# Side-chain substitutions in a nanobody against a RimI-like acetylase

A strand tyrosine, followed closely by a loop bearing a proline and an arginine, marked the site examined on the ribosomal protein S18 acetylase RimI-like enzyme from Alphaproteobacteria. The binder was a nanobody (VHH). None of these nanobodies was made or assayed, and all structures and binding effects were computed.

Target sequence: MSQNVVGIDGMIELVVEASAPVAGCSNVEISTLYVQPRHQGSGKGVALLQAGLVHARSSGHAGVWLAVNAENHGAVAFYERQAFQKAGETNYEIEDQRYLNSVMRRNL

Starting nanobody: QVQLQESGGGLVQAGGSLRLSCTASGRTLRNGLMGWFRQAPGKEREFVATVFMLLGITDYADSVKGRFTISRDNAKNTVYLQMNSLKPEDTAVYYCAAIPRVGPELPYRFDYWGQGTQVTVSS

The predicted pose of the binder on its target:
């Protein structure tokens, strides 16, 4: 079940009852964090993320998780600055290509 | 994999209009981001417009705001760029670009690009 927080210039999507591919995570996934391209680097990503976290906490959830490409060091750093921790790694397969994802989590 | 096919470029007089099309094949882009960039000779490629396919949220470069309109047809995996009130400075190769699925990653990069279509605006 998806729960979206939509702003004028972006969107964050939370999926409840979404089991993580590694142990130690809640069942709430951040599946999408969209910010208009001209607003990237302006703090709107942080603002949307914080709004989504507040929404999840007020809905009674204990934590969230997400998966990003492990080689996307900018994305990993962004979430670490937002108090996410690495919880494990998983392989994501599209066609015959494998991509290593870092699973990250945060308690609420 | 996603392949992007542009069409609609050409030569037009200043003040005129053109409509560009870009069709994606290979996979559905419902949660994707599609858009247009342009590159004039001797300049870096610059952002023109995007649309988030799920919600239809648009973004525009300031230099084209009010003159260009991006729209989408999810059933056809197609985006359009309606270019009105064209100026000689709009002359460039216009590239369609796509992110098939917008995830939680920021900053994100456009991974798929079309071959480009030439737009020339004469004075």
């Amino acid at each position: 079940m998806s729960q979206n927080v939509v702003g004028i210039d972006g969107m964050i999507e939370l999926v409840v009852e979404a089991s993580a591919p590694v142990a130690g995570c809640s069942n709430v996934e951040i599946s999408t964090l969209y910010v208009q391209p001209r607003h990237q680097g302006s703090g709107k990503g942080v603002a949307l993320l914080q709004a989504g976290l507040v929404h999840a906490r007020s809905s009674g959830h204990a934590g969230v998780w997400l998966a990003v490409n492990a080689e996307n060091h900018g994305a990993v750093a962004f979430y670490e600055r937002q108090a996410f921790q690495k919880a494990g790694e998983t392989n994501y397969e599209i066609e015959d290509q494998r991509y290593l994802n870092s699973v990250m989590r945060r308690n609420l | 994999q996603v392949q992007l096919q542009e069409s609609g470029g050409g030569l037009v007089q200043a003040g005129g209009s053109l409509r560009l099309s870009c069709t994606a094949s290979g996979r559905t882009l419902r949660n994707g981001l599609m858009g247009w960039f342009r590159q004039a000779p001797g300049k870096e490629r610059e952002f023109v417009a995007t649309v988030f396919m799920l919600l239809g949220i648009t973004d525009y470069a300031d230099s084209v705001k009010g003159r260009f309109t991006i729209s989408r047809d999810n059933a056809k995996n197609t985006v359009y760029l309606q270019m009105n009130s064209l100026k000689p400075e709009d002359t460039a190769v216009y590239y369609c670009a796509a992110i098939p699925r917008v995830g939680p990653e920021l900053p994100y990069r456009f991974d798929y690009w079309g071959q480009g279509t030439q737009v020339t605006v004469s004075s």

Residues were numbered sequentially along each chain, without an antibody numbering scheme. Each candidate carried one substitution in the nanobody and was compared with the template, the leading design at that point.

## CDR1 beside target Tyr34

L33I replaced a CDR1 leucine that rested against target Tyr34. The candidate came out far ahead in the prediction and became the template. The isoleucine reached both Tyr34 and Pro37 of the target, and binder Ile99 and Phe110 also closed on the proline, although binder Asp62 lost its salt bridge to target Arg38. Branching nearer the backbone probably suited the shape of this nonpolar patch.

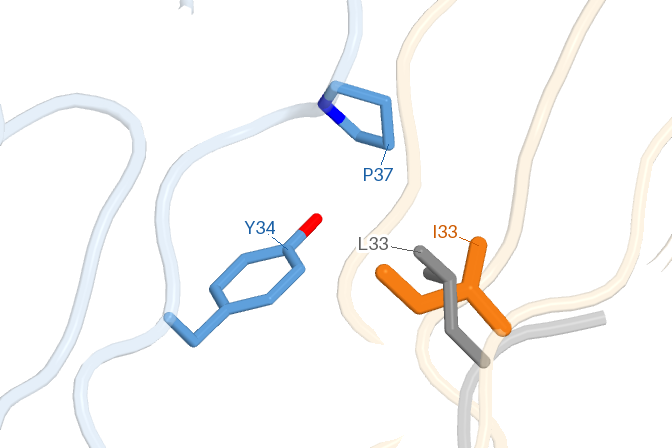
L33I beside target Tyr34 and Pro37, with the old side chain in gray, the new one in orange and target residues in blue. Dashes in these pictures mark polar contacts in a single prediction; only those that persist from model to model count as bonds in the text.

## The CDR3 turn

P104G removed a proline that touched target Leu66 and Tyr79 and made a backbone hydrogen bond to the latter. By the score, this candidate was far inferior. Glycine kept the hydrogen bond but neither packing contact, and binder Glu105 left target Ala75. The turn appeared to need a side chain here, to fill space or to limit its flexibility.

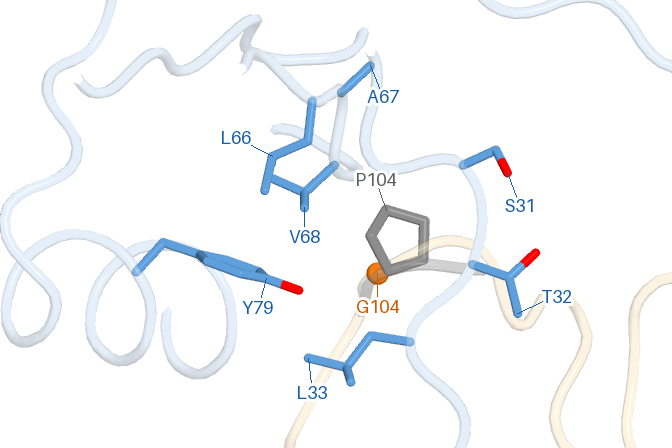
P104G with target residues including Leu66, Ala67 and Tyr79.

Binder Gly103, which formed a backbone-to-backbone hydrogen bond with target Leu33, was changed by G103S. The candidate came out behind in the prediction. Serine hydrogen-bonded to target Ser31 and Thr32, but the link to target Leu33 disappeared. The new polar contacts were apparently a poor exchange for close main-chain pairing.

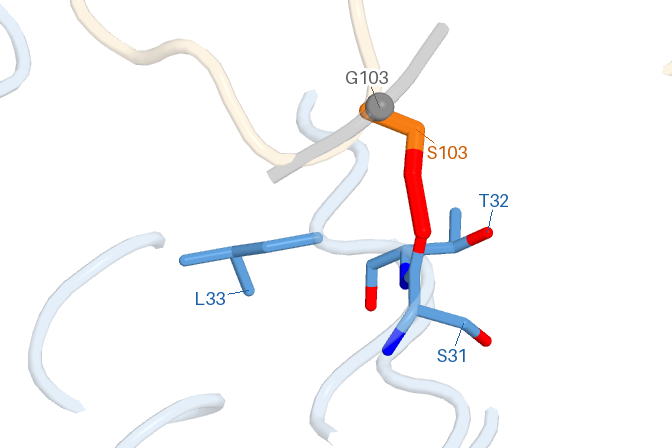
G103S with target Ser31, Thr32 and Leu33.

G103V put valine in place of the same glycine, again at the backbone link to target Leu33. This candidate fell far behind, and the prediction gave no reliable binding arrangement. Together with the serine result, this suggested little room for a side chain, or a backbone conformation best suited to glycine.

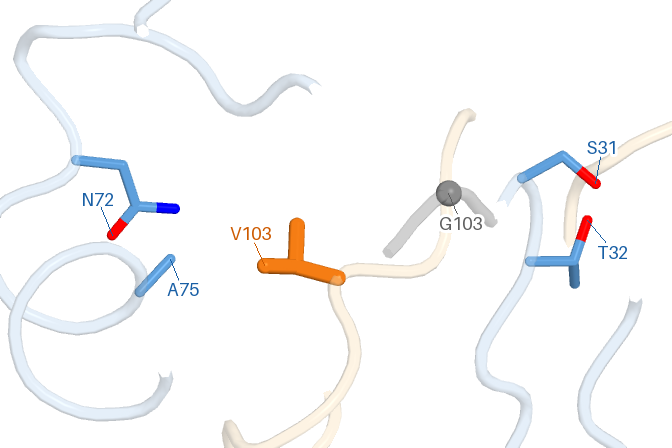
G103V laid onto the template's pose, with target Ser31, Thr32, Asn72 and Ala75.

## CDR2 and the charged edges of the site

D59R reversed the charge of an aspartate that lay against target Gln36 and Arg38 and formed a salt bridge with the arginine. The result was far inferior by the score. The nanobody could not be placed with confidence, so no new contacts could be assigned. Repulsion was a likely cause, since the substitution added positive charge where target Arg38 was already close to binder Lys65.

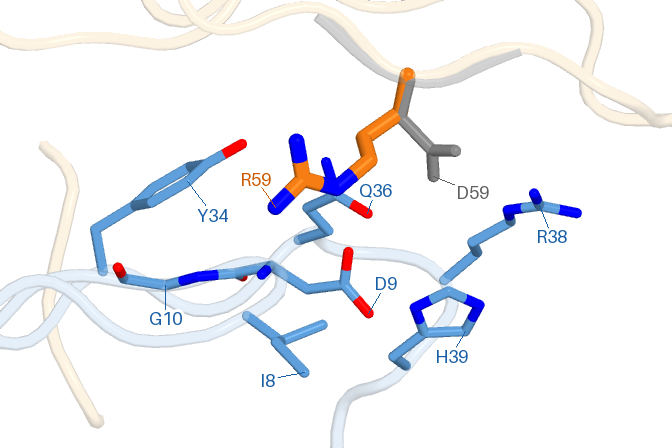
D59R laid onto the template's pose, with target residues including Gln36, Arg38 and His39.

L54R altered a leucine that had no consistent contact with the target. Superior by the score, this candidate became the template. The arginine formed a salt bridge with target Glu13 and a hydrogen bond with target Thr32, which binder Phe52 now also touched. A long, positively charged side chain seemed able to engage polar groups that leucine had left unused.

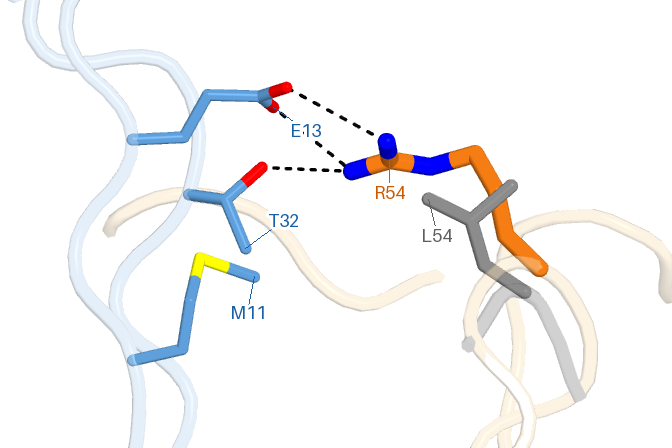
L54R with target Met11, Glu13 and Thr32.

## Around target Pro37

In CDR3, I99M exchanged an isoleucine that leaned on target Pro37. The prediction put the candidate far behind. Methionine made no lasting contact with the target, and binder Arg54 lost its hydrogen bond to target Thr32. Although both residues are hydrophobic, the flexible, unbranched methionine probably presented a less well-defined surface to the proline ring.

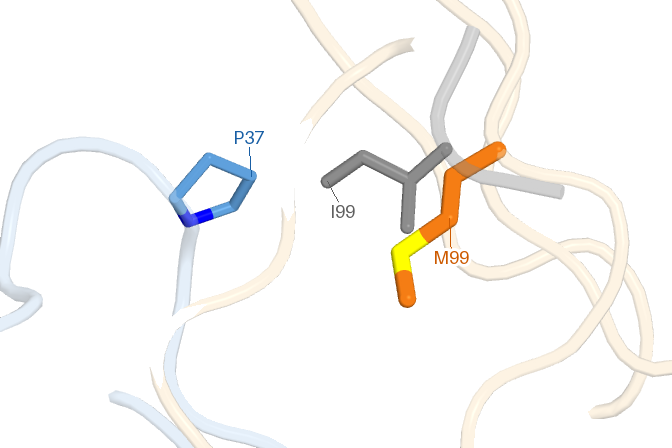
I99M with target Pro37.

T50I enlarged a CDR2 threonine that only grazed target Pro37. This candidate proved far inferior by the score. The new isoleucine met target Tyr34, but binder Ile33 lost target Pro37, binder Phe47 moved from target Arg38 to Pro37, and binder Phe52 lost target Thr32. The added bulk may have displaced neighbours that already fitted well.

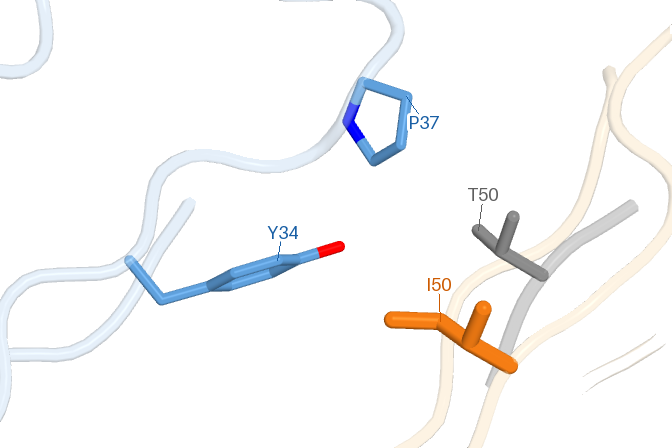
T50I with target Tyr34 and Pro37.

## The flanks near target Tyr79, Glu13 and Glu95

P104D introduced an acid at the proline that touched target Leu66 and hydrogen-bonded through its backbone to target Tyr79. The candidate came out far behind in the prediction. The nanobody shifted on the target, and the aspartate's backbone bonded to target Asn72 instead. CDR1 gained contacts with target Tyr92 and Ile94, but binder Gly103 lost its pairing with target Leu33. A carboxylate was probably ill suited to the largely nonpolar space that proline had occupied.

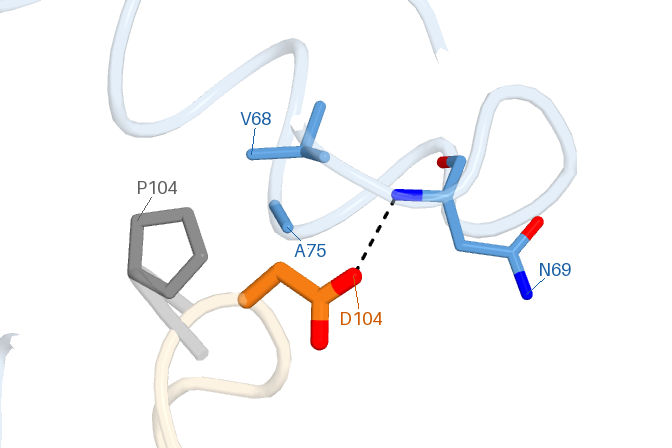
P104D with target Val68, Asn69 and Ala75, the old binder laid onto the new pose.

R54M replaced the arginine that engaged target Glu13 and Thr32. By the score, the candidate was inferior. Methionine, like the original leucine, found no regular partner, and binder Phe52 again lost target Thr32. A long side chain alone was thus insufficient, which pointed to arginine's charged, hydrogen-bonding tip as the useful feature.

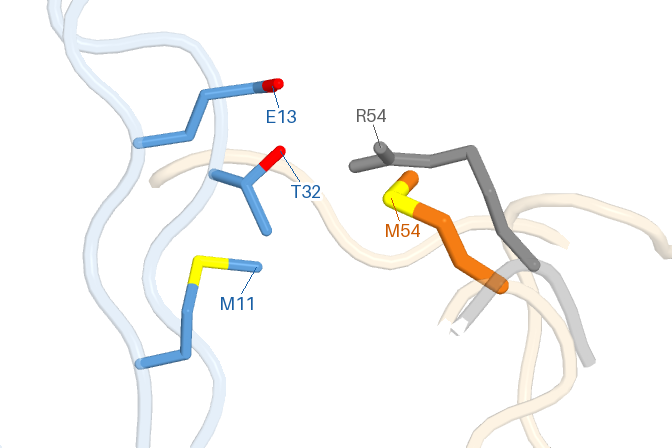
R54M with target Met11, Glu13 and Thr32.

R27H changed a CDR1 arginine that lay against target Glu95. The candidate came out about level with the template and was not carried forward. Histidine kept the contact and added a hydrogen bond to the glutamate. At this probably exposed edge, such a bond may have offered little over hydrogen bonding to water.

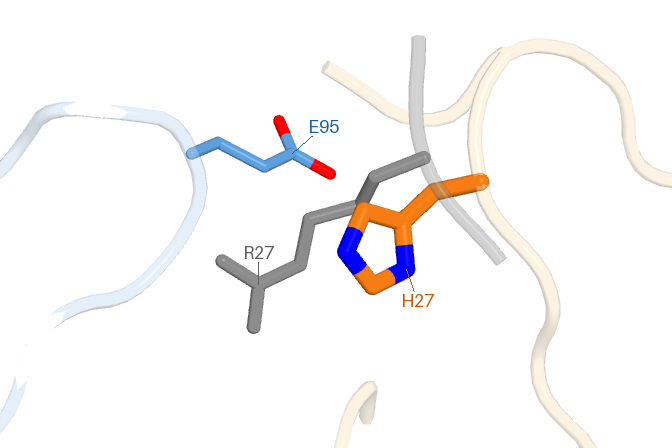
R27H with target Glu95.

## The face of target Tyr34

I33L restored the starting leucine in place of the isoleucine that spanned target Tyr34 and Pro37, now with binder Arg54 present. The prediction placed this candidate behind. Leucine touched only the tyrosine, binder Phe52 lost target Thr32 and Tyr34, and binder Arg54 lost its bond to Thr32. The return of the salt bridge between binder Asp62 and target Arg38 did not compensate. Isoleucine therefore seemed to help seat CDR2 as well as to reach the proline.

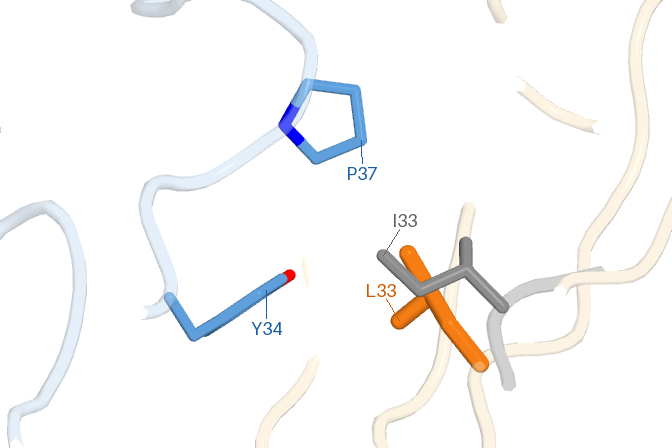
I33L with target Tyr34 and Pro37.

F52V shortened a phenylalanine that covered target Met11, Thr32 and Tyr34. The candidate was far inferior by the score. Valine reached only the tyrosine, while binder Ile33 lost target Pro37 and binder Arg54 lost its bond to target Thr32. So short a side chain probably left a gap and allowed the surrounding residues to slip.

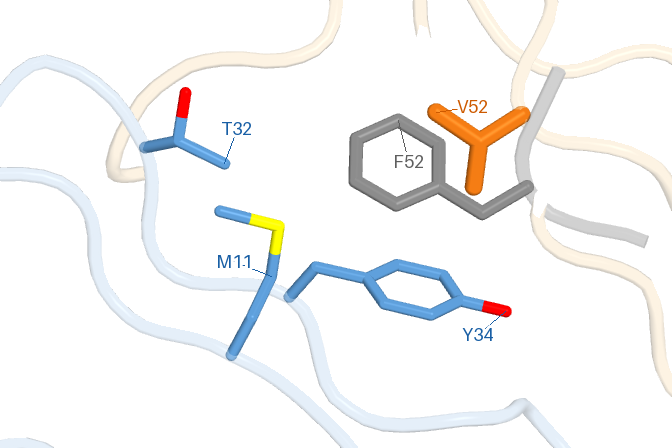
F52V with target Met11, Thr32 and Tyr34.

## CDR3 between target Ile30 and Tyr79

P104T placed threonine at the proline that contacted target Leu66 and, through its backbone, target Tyr79. This candidate came out ahead in the prediction and was adopted as the template. Threonine kept the backbone bond, nestled against target Ile30 and Tyr79, and hydrogen-bonded to the backbone of target Ala67. Binder Glu105 also gained a hydrogen bond to target Asn72. Threonine plausibly supplied the bulk that glycine lacked, together with a polar group that, unlike aspartate's, carried no charge.

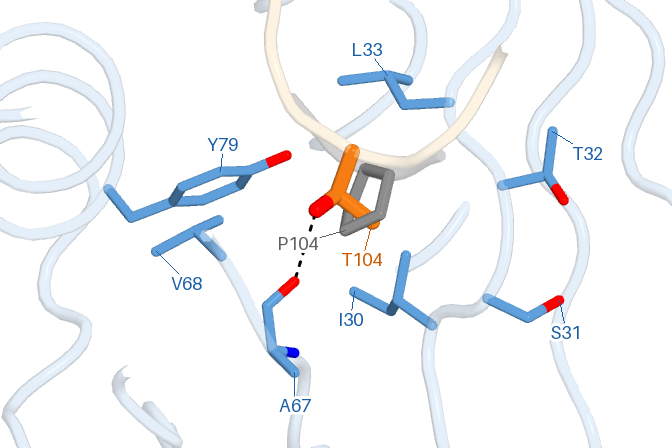
P104T with target residues including Ile30, Ala67 and Tyr79.

## CDR2 from target Gln36 to Met11

T58L replaced a threonine whose backbone hydrogen-bonded to target Gln36. The score did not separate this candidate from the template, which was retained. Leucine made only glancing contact with the glutamine. Because the original interaction had involved the main chain, the side chain probably mattered little, though the contacts did not explain why the missing bond went unpenalized.

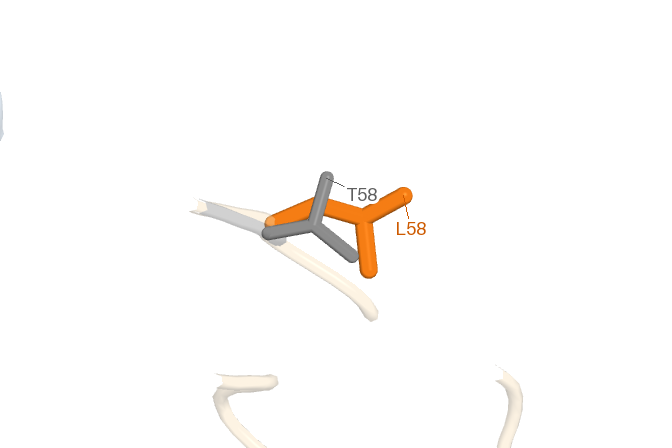
T58L, with no target residue near enough to be drawn.

I57Y set an aromatic ring where isoleucine had touched target Tyr34. The candidate drew roughly even in the prediction, and the isoleucine stayed. The new tyrosine extended to target Val6 and Met11 while keeping Tyr34. The position evidently had room for a larger residue, but the contacts did not show why the wider coverage brought no advantage.

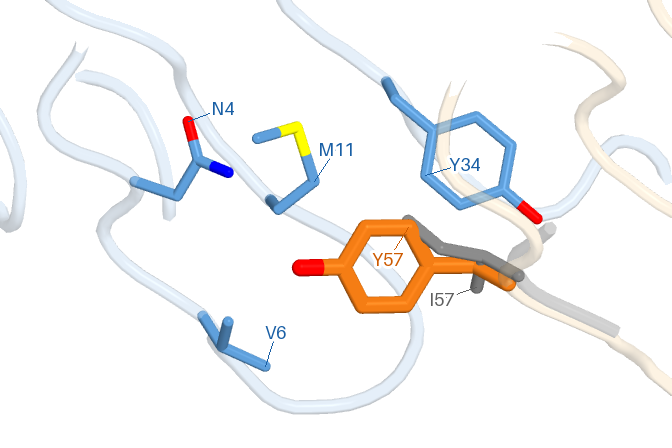
I57Y with target Asn4, Val6, Met11 and Tyr34.

F52L removed the ring of the phenylalanine, which in this template lay against target Thr32 and Tyr34. The candidate was comparable by the score and was not adopted. Leucine touched only the tyrosine, and binder Ile57 lost its contact with that residue. Valine had also reached only Tyr34 yet fared far worse, albeit in an earlier template. Sufficient hydrophobic bulk therefore seemed more important than aromaticity.

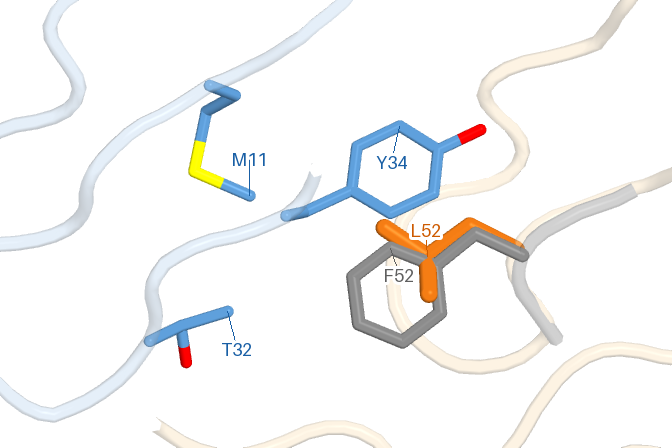
F52L with target Met11, Thr32 and Tyr34.

L55I moved the branch point of a leucine that rested on target Met11. The predicted standing was essentially unchanged, and the template was kept. Isoleucine preserved the contact, and binder Phe52 also reached the methionine. The flexible target side chain could probably accommodate either isomer.

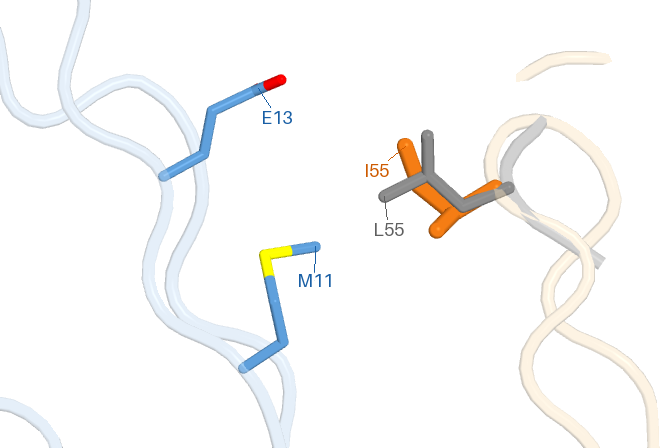
L55I with target Met11 and Glu13.

## The base of CDR3

F110L replaced a phenylalanine that lay against target Pro37. The candidate came out behind in the prediction, so the phenylalanine remained. Leucine did not maintain contact with the target. Aromatic rings often stack favorably with proline, and the smaller side chain probably lacked both the reach and the flat face to do so.

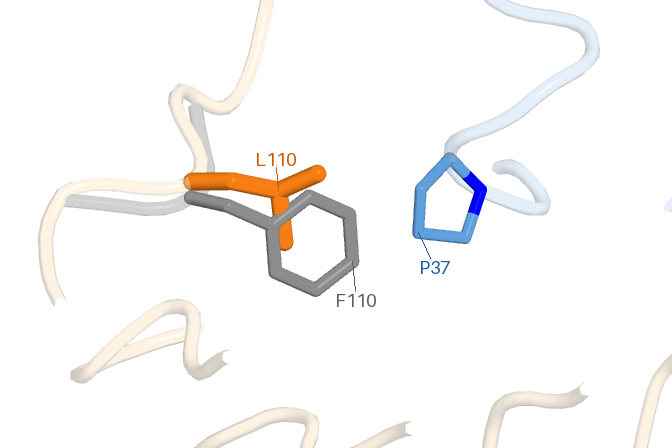
F110L with target Pro37.

## The resulting interface

The best design overall carried L33I+L54R+P104T. It came out far ahead of the starting nanobody in the prediction, and its interface was modelled with confidence.

Final nanobody: QVQLQESGGGLVQAGGSLRLSCTASGRTLRNGIMGWFRQAPGKEREFVATVFMRLGITDYADSVKGRFTISRDNAKNTVYLQMNSLKPEDTAVYYCAAIPRVGTELPYRFDYWGQGTQVTVSS

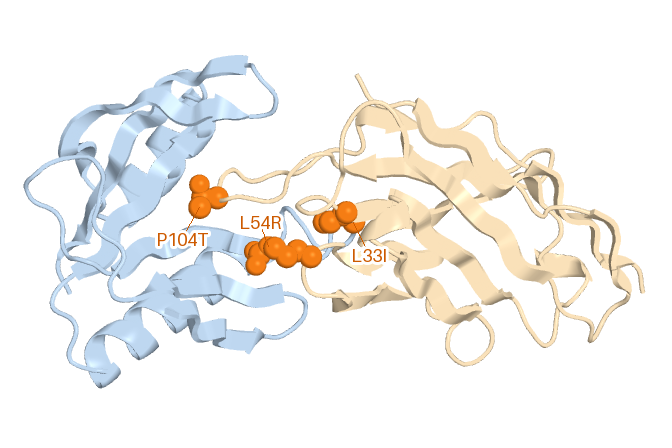
The whole final complex, with the target in pale blue, the binder in pale orange and the side chains that differ from the start as orange spheres.

## What the target asked of a binder

The predictions favored a closely fitted hydrophobic surface over target Tyr34 and Pro37. On the binder, this meant isoleucine at positions 33 and 99, phenylalanine at 110, and phenylalanine or leucine at 52. Shape mattered, since even conservative exchanges at 33, 99 and 110 lost contact with the proline and came out behind.

At the edges of that surface, the predictions favored complementary charges, with binder Arg54 facing target Glu13 and binder Asp59 facing target Arg38. In the CDR3 turn, they favored glycine at 103, paired with the backbone of target Leu33. At 104 they favored a compact, uncharged side chain, with threonine preferred because it could apparently both pack against target Ile30 and Tyr79 and hydrogen-bond to Ala67.

On the binder, the changes to avoid for predicted binding were a side chain at 103, glycine or an acid at 104, a positive charge at 59, a nonpolar residue at 54, added bulk at 50 and a short side chain at 52. Binder positions 27, 55, 57 and 58 each tolerated the substitution tried, but additional contacts there did not by themselves improve the prediction.